A nanobody against an HTH gntR-type domain-containing protein

An arginine projecting from a helix marked the binding site on this target, an HTH gntR-type domain-containing protein from Eubacteriales. With a second arginine and a lysine, it formed a positively charged patch facing the nanobody. Every structure and outcome described here came from computation, and no binding was measured.

Target sequence: MMNWAIDTKERLYQKLADEIFFRVLHGEFPPGSKLPSRTVLIKEANTSQDTLRKALVQLTVQKVLFKTRQGVYVTSDEQVLKKVRQQYIERTISKCQSALKKVNCEANIQIENEFE

Starting nanobody: QVQLVESGGGLVQAGGSLRLSCAASGNTYSNNVMGWYRQTPGSQRELVATISSDGRYYAGNTNYVDSVKGRFTISGDNAKNTVYLQMSSLKPEDTAVYYCNLDTESGKTGETYDYWGQGTQVTVSS

Predicted complex (target, then binder):
Amino acid sequence: MMNWAIDTKERLYQKLADEIFFRVLHGEFPPGSKLPSRTVLIKEANTSQDTLRKALVQLTVQKVLFKTRQGVYVTSDEQVLKKVRQQYIERTISKCQSALKKVNCEANIQIENEFE
Amino acid sequence: QVQLVESGGGLVQAGGSLRLSCAASGNTYSNNVMGWYRQTPGSQRELVATISSDGRYYAGNTNYVDSVKGRFTISGDNAKNTVYLQMSSLKPEDTAVYYCNLDTESGKTGETYDYWGQGTQVTVSS
Repeated sequence: MMNWAIDTKERLYQKLADEIFFRVLHGEFPPGSKLPSRTVLIKEANTSQDTLRKALVQLTVQKVLFKTRQGVYVTSDEQVLKKVRQQYIERTISKCQSALKKVNCEANIQIENEFE
Repeated sequence: QVQLVESGGGLVQAGGSLRLSCAASGNTYSNNVMGWYRQTPGSQRELVATISSDGRYYAGNTNYVDSVKGRFTISGDNAKNTVYLQMSSLKPEDTAVYYCNLDTESGKTGETYDYWGQGTQVTVSS
């Protein structure tokens, strides 16, 4: 009898953090702008205060956001955004390769050419 | 209403250690994040470390910026409503005013409140 390792981690805040990051990348939350209020974000994302708070902490650790007395702001540092984008891409490729390996498929996945 | 009082700052030589304390008075509610931020003149406040809910001490509830990982440890003592930042291997670039922050919500309406302390100076000499 083998021990099964089933990943059951609840990462609702991780998914929310990613979603906010995509909106930063797509310009809905422009560089240097003030992020919408927590009340607005909770309503639009259909989420809880706790989930949003944790998502904002993650994005602040990544330096995508920064907190001031006037609110939470989006970075103007394009190098930060490029780094976080690249980390997301690498994580996504790794997950895909790991999933394929479970069905005995070994594939190398590459991002081809410049993506800008 | 909550008041935050920082202590433990001072002058220390590079490579040295300091322990900052942030005592909270009043009702901090159970669903909160406490943290440390630091600021130099002319710059924005920078996140240093956070600890979520109840001030529990297990690592899964803490976050650090890359520049302090392995050198700083945040912890809490619920009985004292106090959060600590243990700083070691201090560098001149750690010189800043350190602020305690409490991000909490009211139990009645779920409104969020953001409290800041007055700050404590940390100076690391080369």

Residues are numbered sequentially along each chain, without an antibody numbering scheme. The arginine was target R53, and its companions were R38 and K67. The binder's CDR3 lay across this patch and reached target Q49, while CDR1 met R53. Framework residues rested against target V57, T60, V61, F66 and K67. Each round made one swap in the parent sequence, meaning the best design up to that point.

In round 1, G110D in CDR3 was predicted to be beneficial. The glycine backbone had hydrogen-bonded to target Q49, whereas the aspartate only grazed target S37, R38 and T39. Elsewhere, binder D103 gained a backbone hydrogen bond to target R53 and binder Y113 settled against Q49, although binder N63 left target V57. The benefit may have come from this wider adjustment. D110 was carried forward.

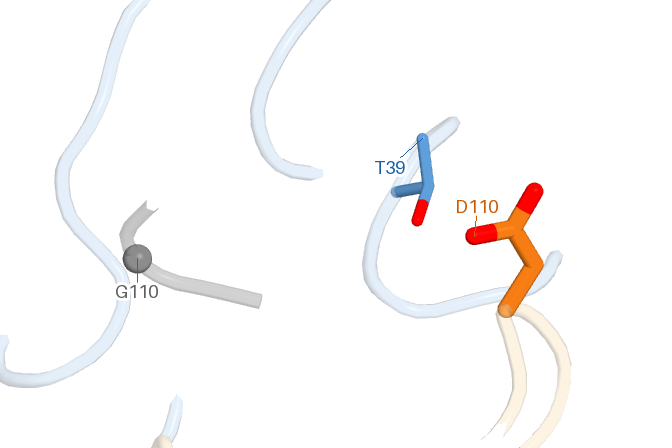
G110D beside target T39, with the old binder laid onto the new pose, the old residue in gray, the new side chain in orange and the target in blue. Only one of the repeated predictions is pictured each time, with dashes for its possible hydrogen bonds; the text counts only contacts that most of the models share.

Round 2 tried D103M in CDR3, which scored far below the parent sequence. The aspartate had formed salt bridges with target R38, R53 and K67, besides lying against R53 and making a backbone hydrogen bond to it. The variant could not be placed reliably. Methionine is uncharged, so it probably left the clustered positive groups without their shared partner.

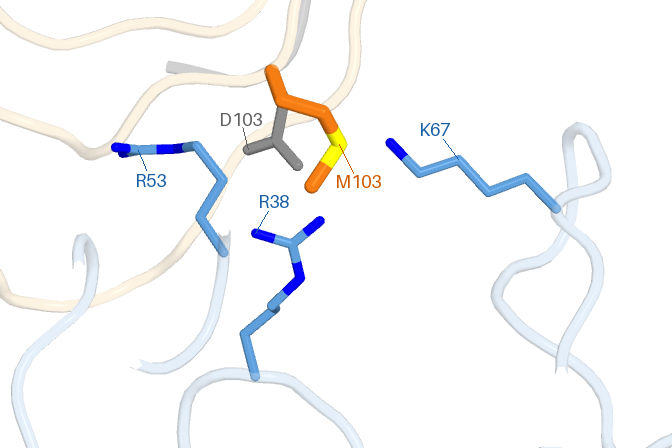
D103M laid onto the earlier design's pose, with target R38, R53 and K67.

N101L, the CDR3 swap of round 3, was predicted to be strongly deleterious. Asparagine had made a hydrogen bond to target K67, and with leucine no dependable arrangement of the complex emerged. The two side chains are similar in size, which suggested that the polar amide mattered.

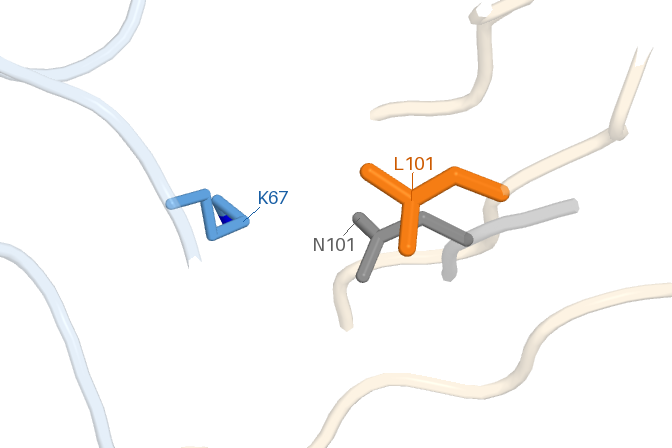
N101L beside target K67.

In round 4, D114Q in CDR3 scored below the parent sequence. The aspartate had rested on target K67 and formed salt bridges with both K67 and R38. The variant's placement was uncertain. Glutamine can still form hydrogen bonds, but it is longer and uncharged, so the loss of charge pairing was a likely cause.

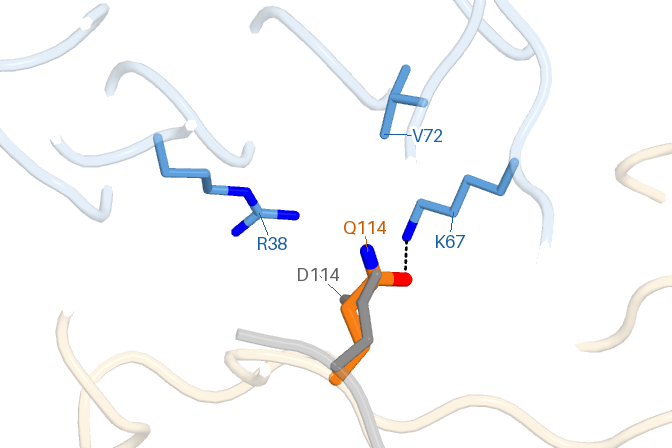
D114Q with target R38, K67 and V72.

Round 5 introduced D103W, and the predicted effect was strongly deleterious. The swap removed the carboxylate that bridged target R38, R53 and K67, and no trustworthy binding geometry was found. An indole ring can stack against cationic side chains, but here it apparently replaced the compact acid no better than methionine had.

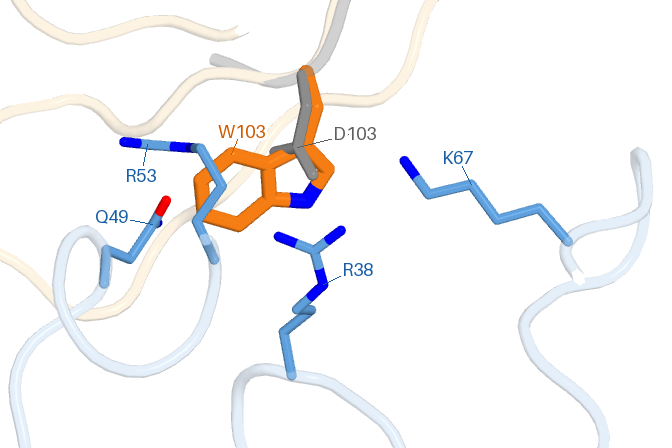
D103W laid onto the earlier design's pose, with target R38, Q49, R53 and K67.

With N101G, round 6 produced a design that scored far below the parent sequence. Glycine lacks the side chain that had hydrogen-bonded to target K67, and the complex was left poorly defined. Since glycine could hardly have caused crowding, the missing amide was the simplest explanation shared with leucine, though backbone flexibility may have contributed.

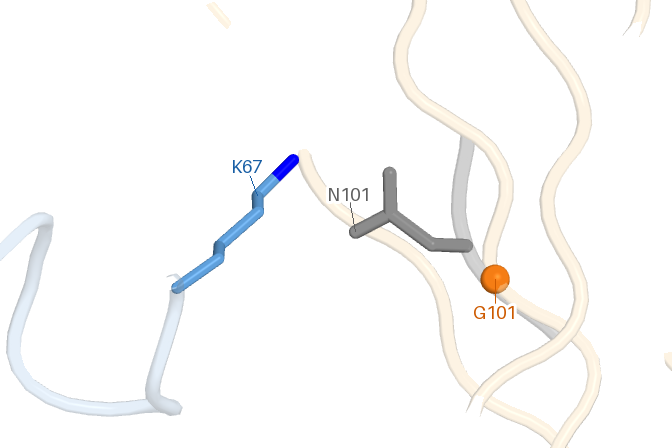
N101G beside target K67.

Round 7 tested N101F, which was predicted to be highly deleterious. The phenyl ring could not reproduce the hydrogen bond to target K67, and the binder took up no convincing position. An aliphatic side chain, an aromatic one and none at all had now fared alike, pointing to a need for asparagine's polar group.

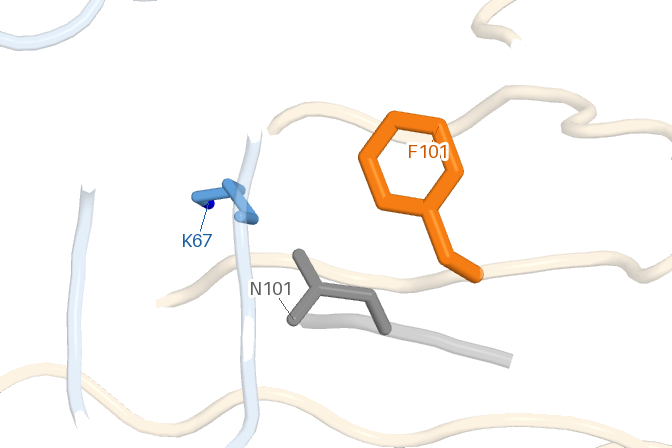
N101F beside target K67.

In round 8, E105I in CDR3 scored far above the parent sequence. Glutamate had lain against target Q49, while isoleucine covered Q49, D50 and R53. Binder N31 gained a hydrogen bond to R53, and binder D110 and T112 closed onto Q49 as Y113 withdrew. Binder V33 and R45 lost their packing against target V57 and R69, respectively. The branched hydrocarbon plausibly fitted the carbon portions of these polar target side chains, and the swap also removed a negative charge near D50. I105 joined D110 in the parent sequence.

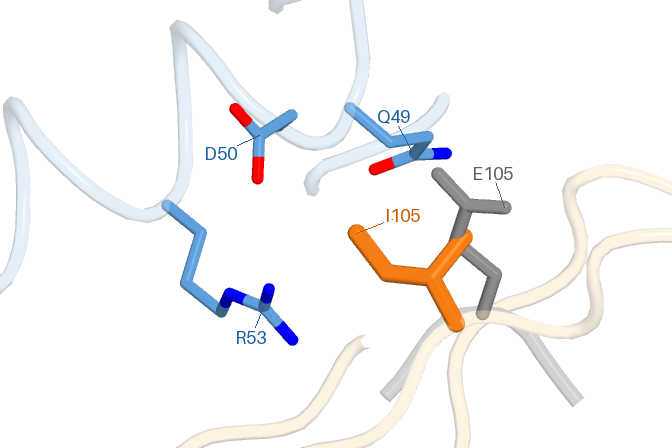
E105I with target Q49, D50 and R53.

Round 9 made the CDR1 swap V33L, which was predicted to be beneficial. Both valine and leucine leaned on target R53. The new contacts arose elsewhere, between binder N63 and target V57 and between binder T112 and target R38. Leucine's extra reach may have seated the whole binding face more snugly. L33 was kept.

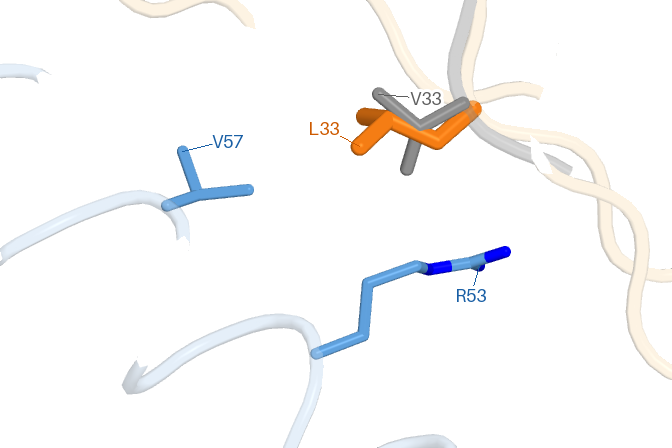
V33L with target R53 and V57.

N32S, made in CDR1 in round 10, was predicted to be neutral. Asparagine had only brushed target R53, and serine did the same, so there was apparently little to gain or lose by exchanging these small polar residues. The parent sequence retained N32.

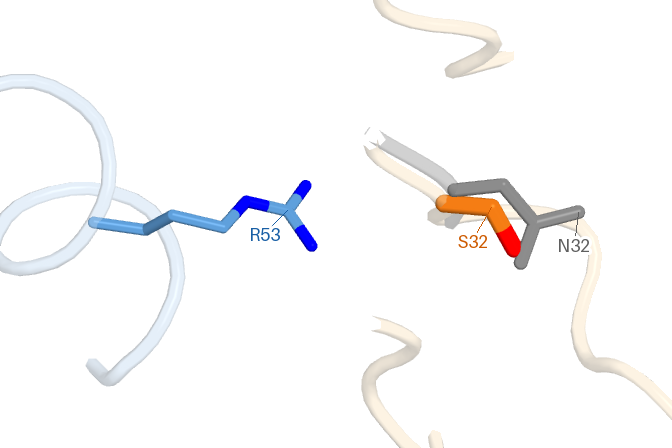
N32S beside target R53.

In round 11, D110Q scored about level with the parent sequence. By this stage the aspartate lay against target Q49 and hydrogen-bonded to its backbone, whereas glutamine made only glancing contact with Q49. Neither that bond nor the negative charge seemed to contribute much in this background. D110 stayed.

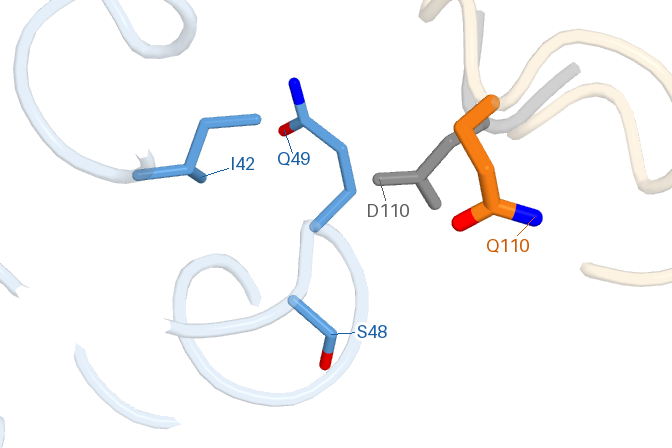
D110Q with target I42, S48 and Q49.

Round 12 brought T112D in CDR3, a swap predicted to be strongly deleterious. Threonine had nestled against target R38 and Q49, but aspartate kept no consistent contact. Binder D110 picked up hydrogen bonds to target S37 and T39. Meanwhile, binder D103 lost its salt bridge to target R53, binder N31 its hydrogen bond to target D50, and binder N63 its contact with target V57. An added acid in an already acidic loop may have shifted CDR3 out of register, despite the positive patch nearby.

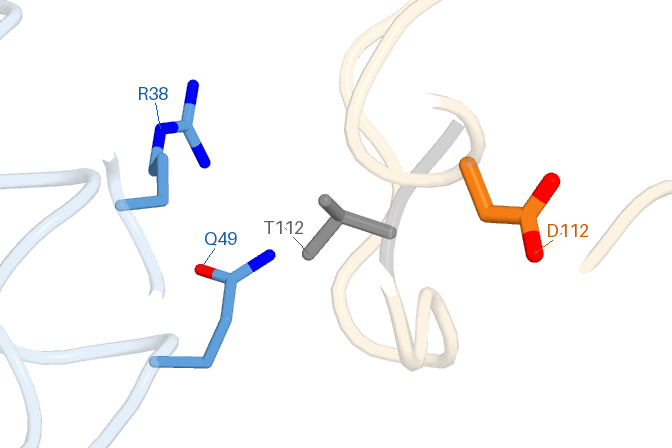
T112D with target R38 and Q49.

In round 13, L33R scored far below the parent sequence. Leucine had offered a nonpolar surface to target R53, and the arginine variant had no well-defined placement. A long cationic side chain so close to R53 probably brought repulsion or crowding that valine and leucine both avoided.

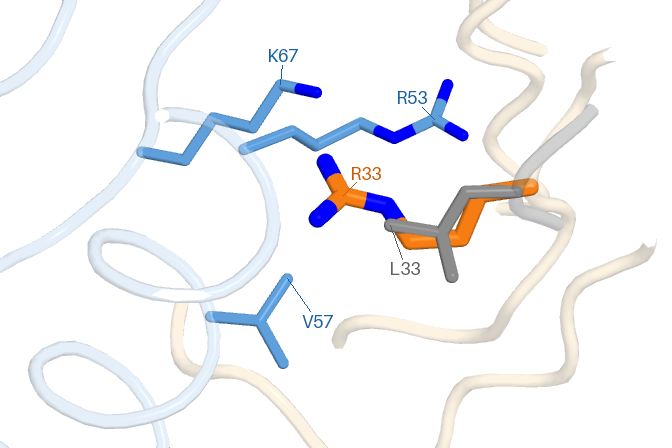
L33R laid onto the earlier design's pose, with target R53, V57 and K67.

The swap in round 14, I105N, was predicted to be deleterious. Asparagine still touched target Q49 and R53, and it hydrogen-bonded to D50 where isoleucine had simply packed. Binder Y113 and D114 gained packing against target R38 and K67, respectively. However, binder D103 lost its salt bridge to R53, binder D110 its packing against Q49, and binder T112 its contact with R38. Taken with the earlier glutamate, this suggested that nonpolar fit at position 105 was worth more than a polar interaction.

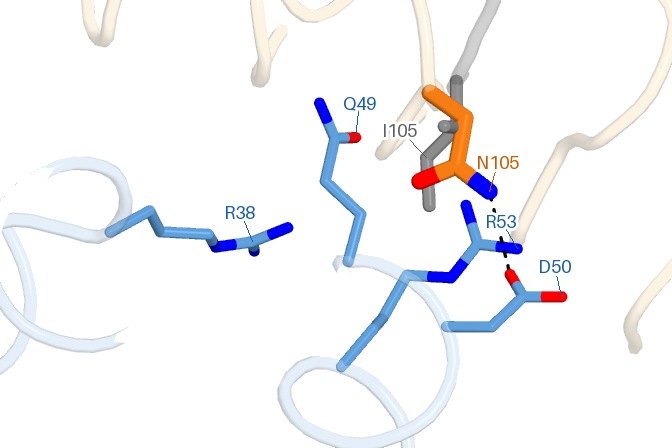
I105N with target R38, Q49, D50 and R53.

Round 15 tested D110N, and the prediction was neutral. Aspartate had rested on target Q49 and bonded to its backbone, while asparagine reached Q49 through a hydrogen bond from its own backbone. As with glutamine, the charge appeared dispensable, so the earlier gain over glycine may have reflected a less flexible loop. The parent sequence was unchanged.

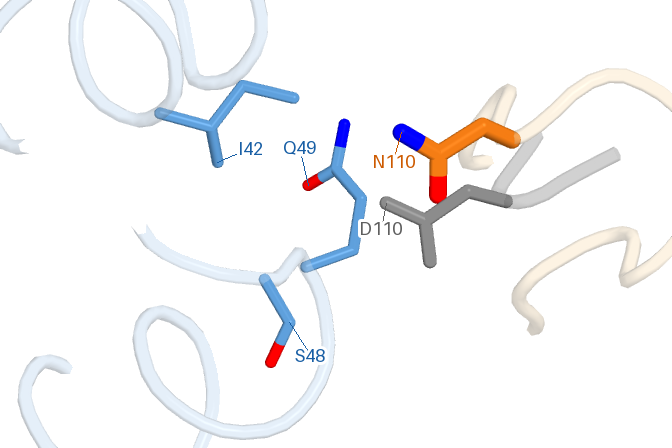
D110N with target I42, S48 and Q49.

The best design overall was V33L/E105I/G110D, which scored far above the starting nanobody and had a confidently predicted interface.

Final nanobody: QVQLVESGGGLVQAGGSLRLSCAASGNTYSNNLMGWYRQTPGSQRELVATISSDGRYYAGNTNYVDSVKGRFTISGDNAKNTVYLQMSSLKPEDTAVYYCNLDTISGKTDETYDYWGQGTQVTVSS

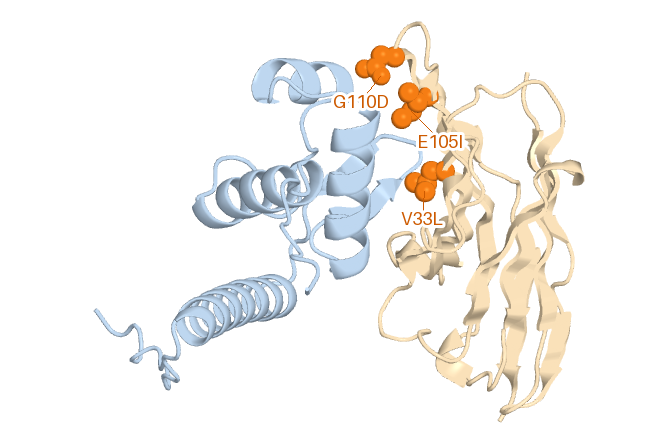
The whole final complex, with the target in pale blue, the binder in pale orange and the side chains of V33L/E105I/G110D as orange spheres.

Against this target, the predictions favored precisely placed acidic and polar groups flanked by nonpolar packing. Binder D103 paired with target R38, R53 and K67, while an aspartate at binder position 114 and an asparagine at 101 also engaged K67. Aliphatic side chains were preferred around target R53, with leucine at binder position 33 and isoleucine at 105, and threonine at 112 suited the surface of target R38 and Q49. Binder N31 and the framework, including Y37, L47 and W116, supplied further contacts but were never varied.

Binder position 32 tolerated serine, and position 110 accepted aspartate, asparagine or glutamine about equally. The predictions disfavored removing the acids at 103 and 114 or the amide at 101, placing a polar residue at 105, and putting arginine at 33. They also disfavored an extra acid at 112, so the site's positive charge alone was no reason to add a carboxylate.